Target, a DUF3293 domain-containing protein from Thiothrix: MMTSELLAAYHAAHYQVQDPQGAFTLRTDSPSPELAALLRTRGHNCAAFITACNPHSWPLSEAENASAQQQLAAELAQYGYTTIPAIGLDPAGEWQGEASFLVPGLDLENAKSLGEQYAQNAILWADAETAVPQLVVLAG

Starting minibinder, 74 residues: MFEILMRLANFLIREQELSEETAEGIRAYIEAHRNDPAFVEDQMRILQRLKRFLRRFRKKPPSEEERFFDLFDD

Computed backbone of the complex, before any changes:
Amino acid sequence: MMTSELLAAYHAAHYQVQDPQGAFTLRTDSPSPELAALLRTRGHNCAAFITACNPHSWPLSEAENASAQQQLAAELAQYGYTTIPAIGLDPAGEWQGEASFLVPGLDLENAKSLGEQYAQNAILWADAETAVPQLVVLAG
Amino acid sequence: MFEILMRLANFLIREQELSEETAEGIRAYIEAHRNDPAFVEDQMRILQRLKRFLRRFRKKPPSEEERFFDLFDD
Repeated sequence: MMTSELLAAYHAAHYQVQDPQGAFTLRTDSPSPELAALLRTRGHNCAAFITACNPHSWPLSEAENASAQQQLAAELAQYGYTTIPAIGLDPAGEWQGEASFLVPGLDLENAKSLGEQYAQNAILWADAETAVPQLVVLAG
Repeated sequence: MFEILMRLANFLIREQELSEETAEGIRAYIEAHRNDPAFVEDQMRILQRLKRFLRRFRKKPPSEEERFFDLFDD
């Protein structure tokens, strides 16, 4: 279960996609022309923004988070997905950010399943038609 | 300092309403490093940062317990 404070933190965060062709920032509930263009160009109908870092929003070390991210990336590659490096940012700078991935083509049900597998409180998901990232709260 | 670290962890566990299973895992993780002063110092800084971050989104003033931990915050 997610507290209202943590929920507010997720909505306040900036979700930066570090695409080599041009970085851009996602916000919950705000359309992203850059995301729409990326998904159109690469031929995908959706995308997920997910991380394996800091399960239950409990901070782990950089080494532990790097190991978890490597595991998530390997699993995604095994299923045939490409990943684009990303980072969840605190705009006020209270913490350095949370390494993440944008995963074009990862449908909502599989994104939720992976987020739960890595004990995440939430993921972002967007369909390509709207390109509006939605905060999807996981059962936890 | 280890005792204070564990108390701060338990405070944050309650504030985030983490499950008992998750809480036990976190406590075991911290306990495994009881005799590692560098870990304890680093974890204290990390958890104090989490405390400050979550406070920014809280609508009420900090409790007496939270203010106790502020005494150990740089």

The site spans a target loop from H56 to S61 with nearby E64, a second loop from D90 to Q96, and the N-terminal segment through A12. Nonpolar side chains from all three binder helices gather around target W58, while helix 3 also reaches the second loop and the N-terminal helix. All structures and binding effects here are computed, not measured. Each variant is built on the best design so far, which I call the baseline.

## Variant 1: N35D

With N to D at position 35, the binder ends up with about the same predicted binding, so the baseline stays. Neither side chain at this loop position makes steady contact with the target.

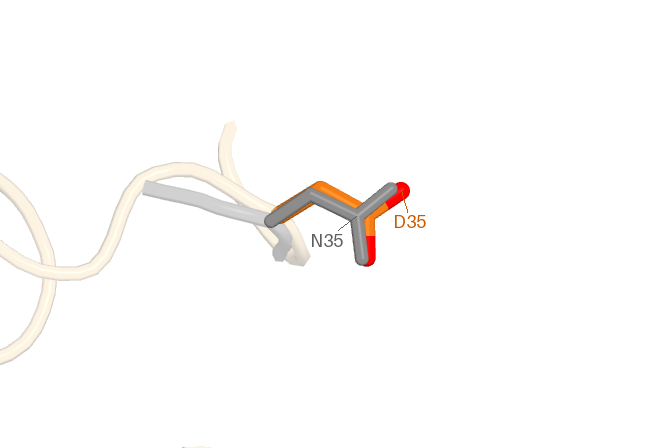
N to D at position 35, old side chain gray and new orange, with no target residue (blue in other close-ups) near enough to draw. In every panel, a dashed line is a polar contact in that particular model; the text goes by what most predictions agree on, which may be fewer bonds.

## Variant 2: Y29R

If we change Y to R at position 29, the binder is predicted to bind far more strongly. On helix 2, tyrosine hydrogen-bonds to target E64 and rests against it. Arginine forms a salt bridge there and lies against target L60, so it probably gains by pairing charges while its long stem covers a nonpolar neighbour. R29 is carried forward.

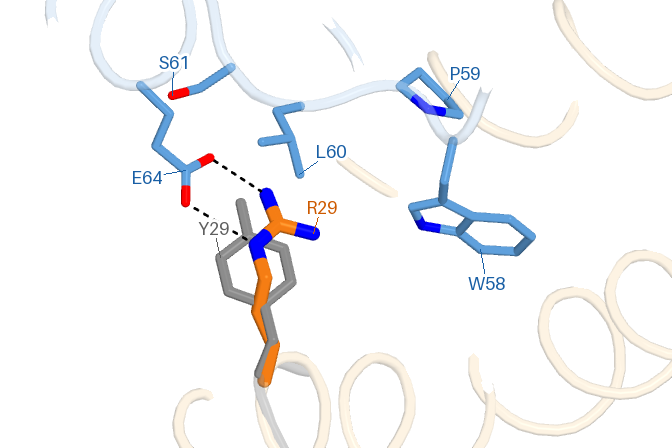
Y to R at position 29, with target L60 and E64.

## Variant 3: R56V

The predicted effect of R to V at position 56 is weaker binding than the baseline. This helix 3 arginine forms a salt bridge with target D90. Valine, short and uncharged, loses that pairing and only grazes target A92 and E94.

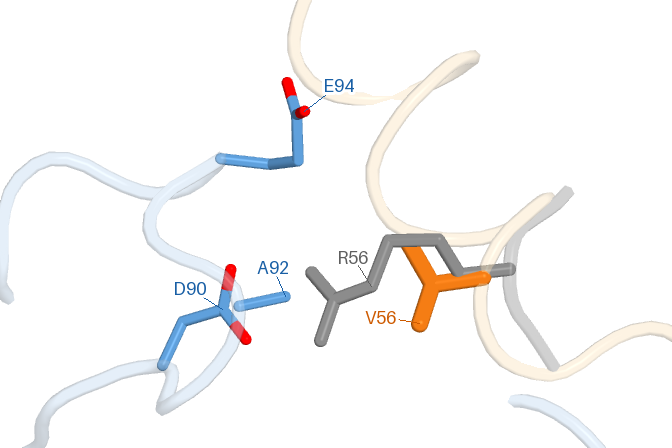
R to V at position 56, with target D90, A92 and E94.

## Variant 4: I26W

Carrying I to W at position 26, the binder is expected to be far weaker than the baseline. I26 on helix 2 sits against target W58, and the variant cannot be placed reliably on the target. My inference is that a second bulky ring does not fit here.

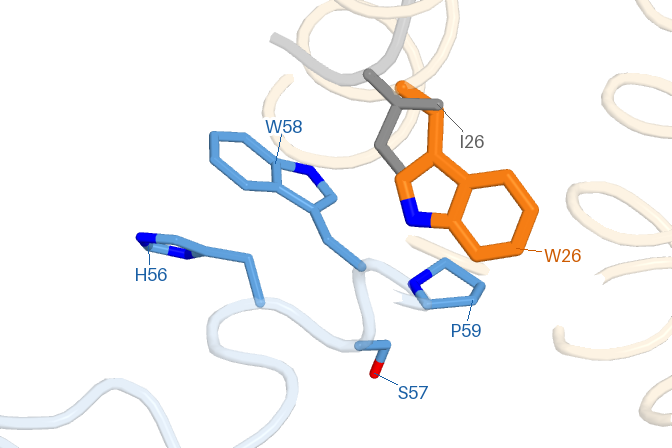
I to W at position 26, beside target H56 through P59.

## Variant 5: R56G and R58F

As for R to G at position 56 with R to F at position 58, predicted binding ends up far worse. The loop phenylalanine lies against target E5, which arginine only brushed, but the bridge to target D90 disappears and binder R52 stops packing against target E94. Glycine may also loosen helix 3, though the two changes cannot be separated.

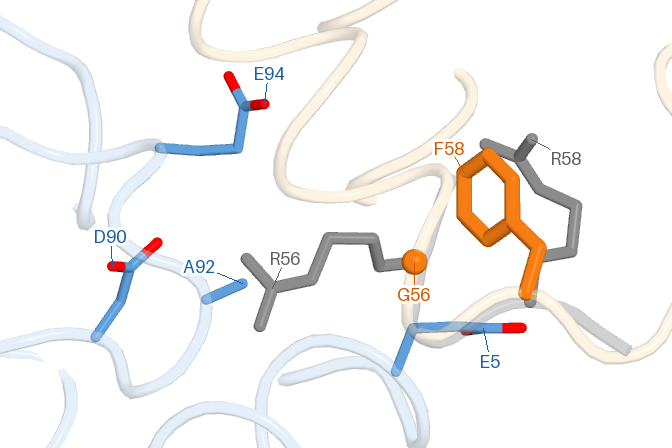
R to G at position 56 and R to F at position 58, with target E5, D90 and E94.

## Variant 6: R49K

Change R to K at position 49, and the binder is predicted to bind about as strongly. Arginine on helix 3 contacts target E94 and hydrogen-bonds to Q96, whereas lysine only skims these and W95. Those contacts seem dispensable, at least with the positive charge retained. The baseline keeps R49.

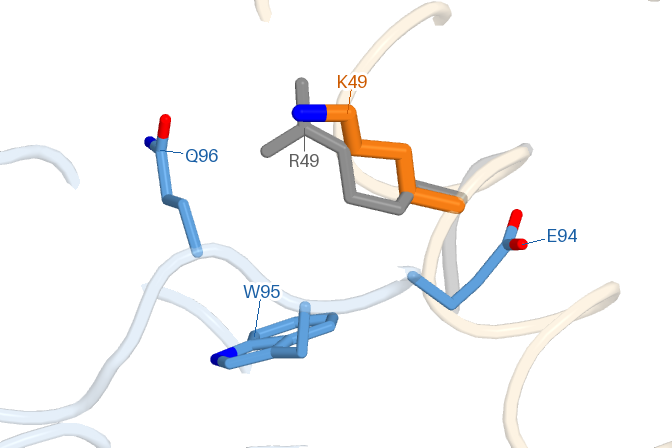
R to K at position 49, with target E94, W95 and Q96.

## Variant 7: R56Y

Changing R to Y at position 56 reduces modelled binding. Tyrosine settles against target A92, but that packing apparently cannot replace the salt bridge to D90.

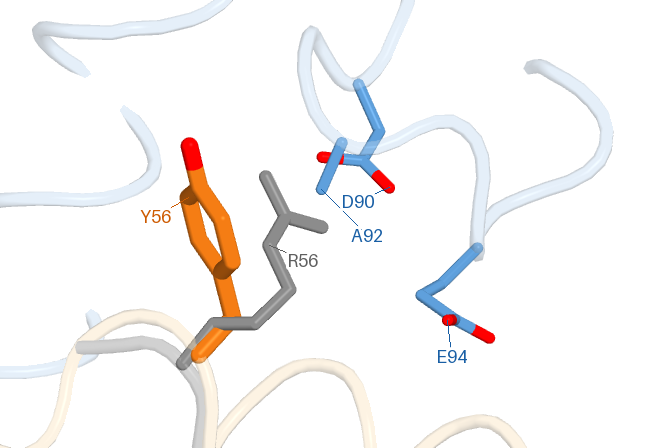
R to Y at position 56, with target D90, A92 and E94.

## Variant 8: R56S

With R to S at position 56, the design is expected to be a weaker binder. Serine makes no lasting target contact. Branched, aromatic and small polar replacements all fall short, which points to their shared loss of the charge pair with target D90.

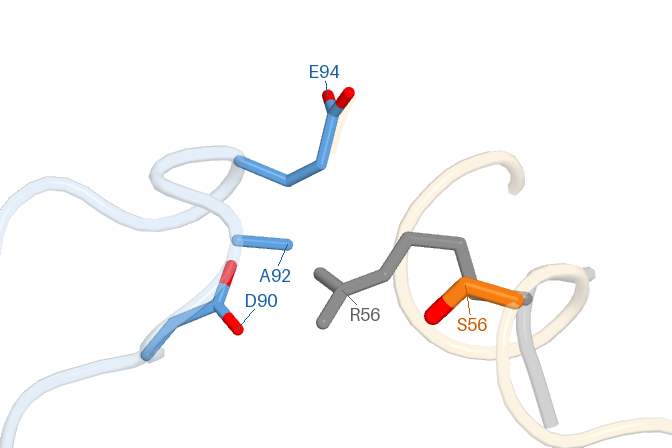
R to S at position 56, near target D90, A92 and E94.

## Variant 9: T22E and F53L

As for T to E at position 22 plus F to L at position 53, the binder ends up far worse in the prediction. In the baseline, T22 on helix 2 touches target H56, and F53 on helix 3 contacts target A9, D90 and E94. The variant has no dependable bound structure, so contacts cannot tell us which change is responsible.

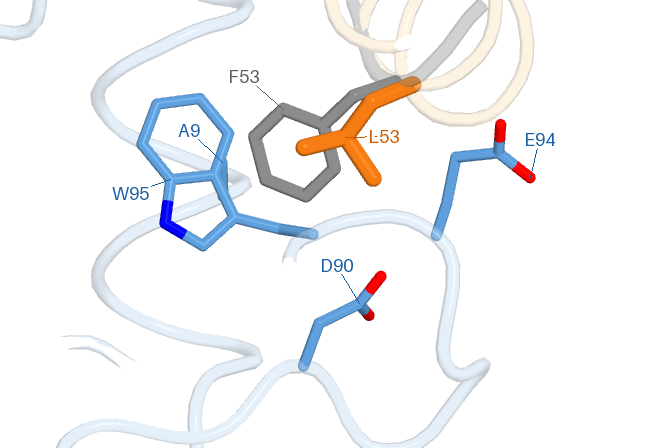
F to L at position 53, laid onto the earlier design's pose, with target A9, D90, E94 and W95.

## Variant 10: F53L and R58F

If F to L at position 53 is combined with R to F at position 58, predicted binding is far weaker. The changes remove a ring spanning the target's N-terminal helix and second loop, plus a positive charge near target E5. No reliable placement emerges, and neither change is tested alone, so the cause stays open.

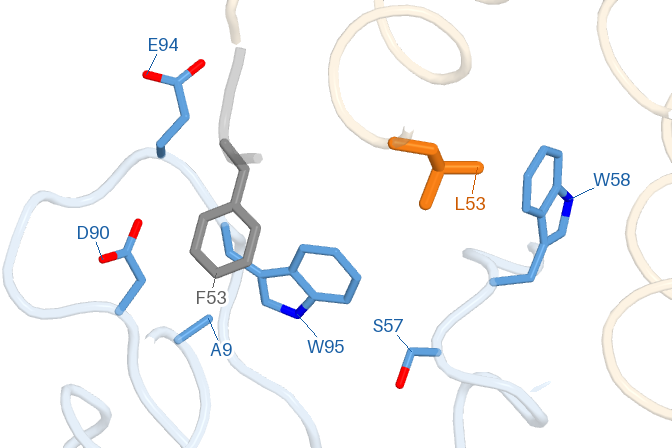
F to L at position 53, overlaid on the earlier design's pose, with target A9, W58, D90, E94 and W95.

## Variant 11: R29V

The computed effect of R to V at position 29 is a large drop in binding. Valine loses both the salt bridge to target E64 and the packing against L60, presumably lacking the charge and the reach. A new hydrogen bond from binder T22 to target H56 does not compensate.

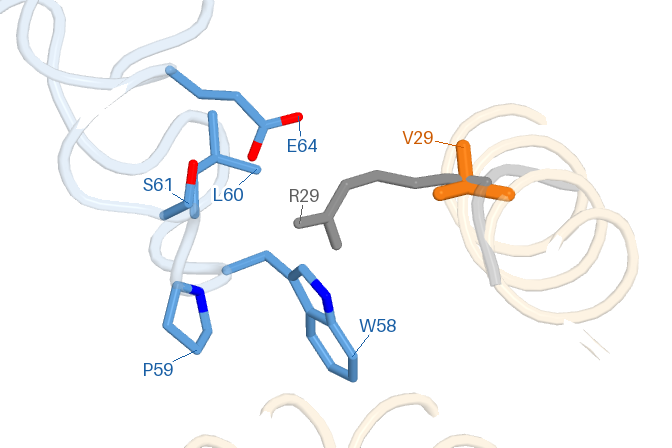
R to V at position 29, with target L60 and E64.

## Variant 12: I46A

Carrying I to A at position 46, the binder is predicted to be far stronger than the baseline. Both side chains touch target P59 from helix 3. With alanine, binder Q43 gains a hydrogen bond to the P59 backbone and binder L54 meets target L6, while binder L50 leaves P59. The smaller residue plausibly lets the helix seat better along its length. A46 joins R29 in the baseline.

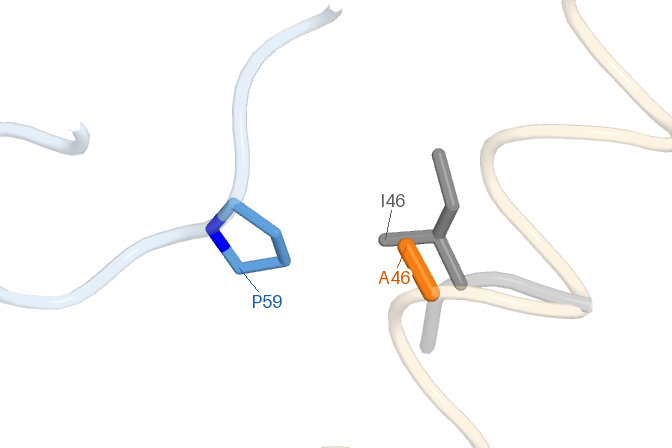
I to A at position 46, with target P59.

## Variant 13: L47A

With L to A at position 47, modelled binding ends up far worse. Leucine on helix 3 covers target W58 and P59, while alanine hardly reaches P59. Binder I13 and L18 also lose W58, although L50 picks it up. The leucine appears to hold together the nonpolar cluster around that tryptophan.

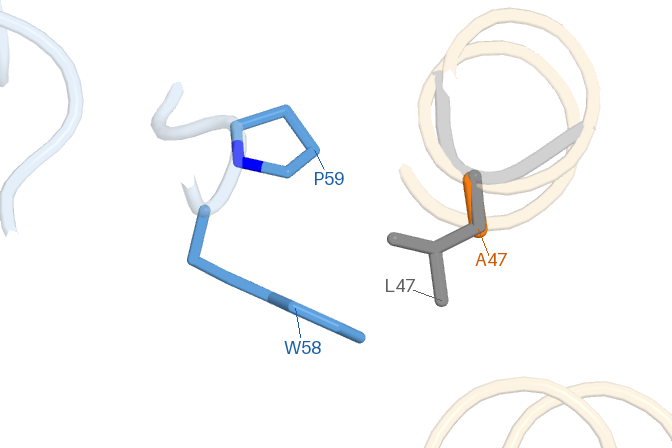
L to A at position 47, with target W58 and P59.

## Variant 14: L47V and F57Q

If we change L to V at position 47 and F to Q at position 57, the binder is expected to bind less strongly. Valine keeps target W58 but loses P59, and binder L18 comes off W58. At the end of helix 3, glutamine keeps target E5 and A9 but gives up A8 and A12. Either loss of nonpolar packing could matter, despite new contacts from binder L50 to target W58 and binder R56 to target A92.

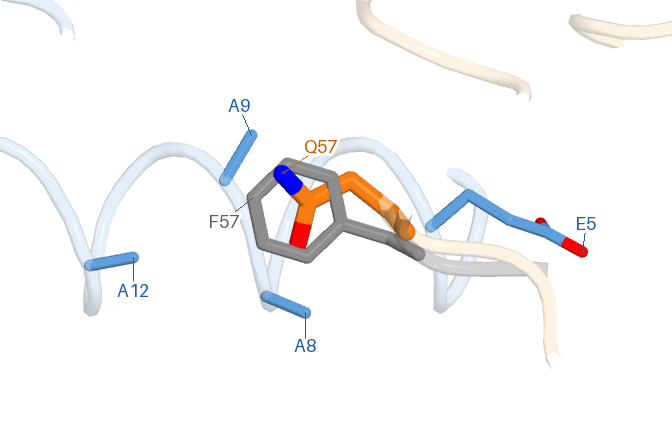
F to Q at position 57, with target E5, A8, A9 and A12.

## Variant 15: E17T

Changing E to T at position 17 leaves predicted binding comparable to the baseline, which stays unchanged. The loop glutamate rests on target T3, while threonine only brushes M1 and T3, and binder L50 gains contact with target W95. This edge of the interface seems to contribute little.

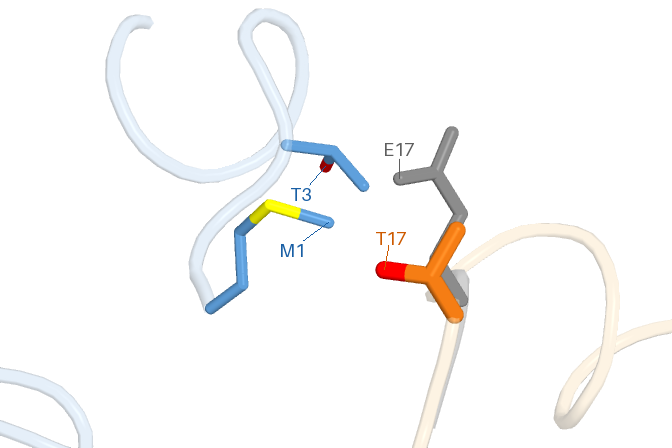
E to T at position 17, with target M1 and T3.

## Variant 16: T22V and F53L

Carrying T to V at position 22 and F to L at position 53, the design is predicted to be a stronger binder, and both changes enter the baseline. Valine keeps threonine's contact with target H56. Leucine retains target A9 and W95 but leaves the acidic D90 and E94, and binder L54 replaces R58 against target E5.

Neither change can take the credit alone. Still, L53 also appears in two much poorer variants, so its effect may depend on context: here it accompanies a nonpolar residue 22, and A46 is already in place.

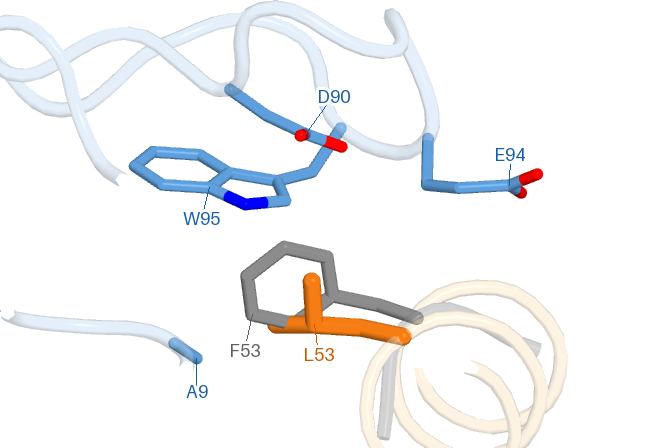
F to L at position 53, with target A9, D90, E94 and W95.

## Variant 17: F2Y

As for F to Y at position 2, computed binding ends up about the same, and F2 stays. Neither ring on helix 1 holds a contact with the target, so the added hydroxyl probably has little to act on.

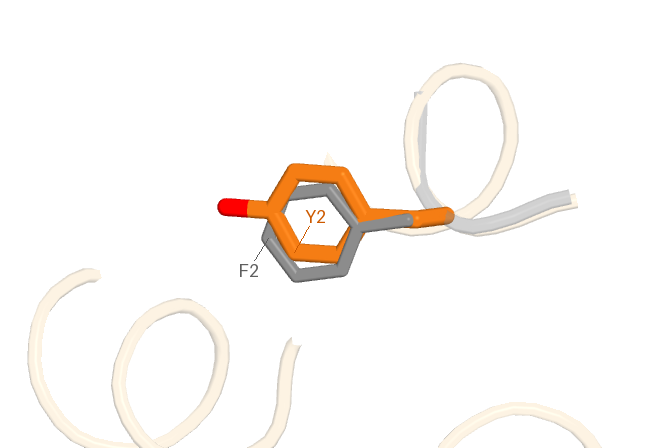
F to Y at position 2, with no target residue close enough to show.

## Variant 18: R29L

Change R to L at position 29, and the binder is predicted to bind less strongly. Leucine makes only glancing contact with target L60 and E64 and cannot form the salt bridge. Binder R58 gains one with target E5, apparently too little to cover the loss.

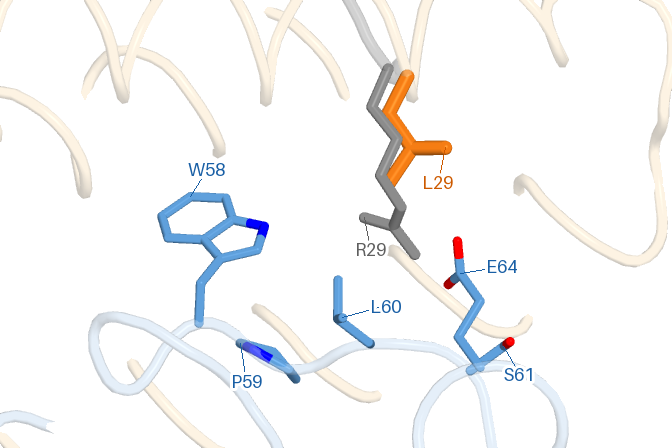
R to L at position 29, with target L60 and E64.

## What the predictions favor

The best design overall is variant 16: MFEILMRLANFLIREQELSEEVAEGIRARIEAHRNDPAFVEDQMRALQRLKRLLRRFRKKPPSEEERFFDLFDD

It carries T to V at position 22, Y to R at position 29, I to A at position 46 and F to L at position 53. Its interface is confidently modelled, and its predicted binding is far better than that of the start.

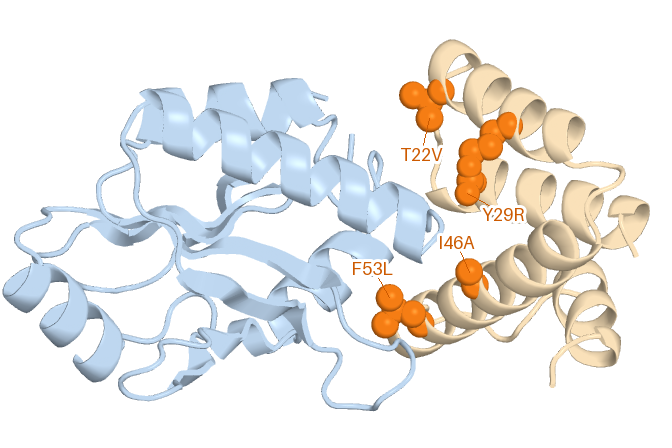
The final complex, target pale blue and binder pale orange, with side chains that differ from the start as orange spheres.

The predictions favor a nonpolar cradle for target W58, built from binder A9, L12, I13, L18, I26 and L47. Size matters in both directions: position 47 prefers leucine to alanine, position 26 does poorly with tryptophan, and position 46 does best small, with binder Q43 reaching the backbone of target P59.

Around that core, they favor arginine at binder positions 29 and 56, paired with target E64 and D90. Every uncharged alternative tried at either position fares worse. Binder V22 against target H56, and binder L53, L54 and F57 along the target's N-terminal helix, complete the preferred nonpolar surface, though their individual contributions are unresolved. Binder positions 2, 17, 35 and 49 tolerate the changes tried. The things to avoid are breaking either of those salt bridges and crowding or hollowing out the pocket for target W58.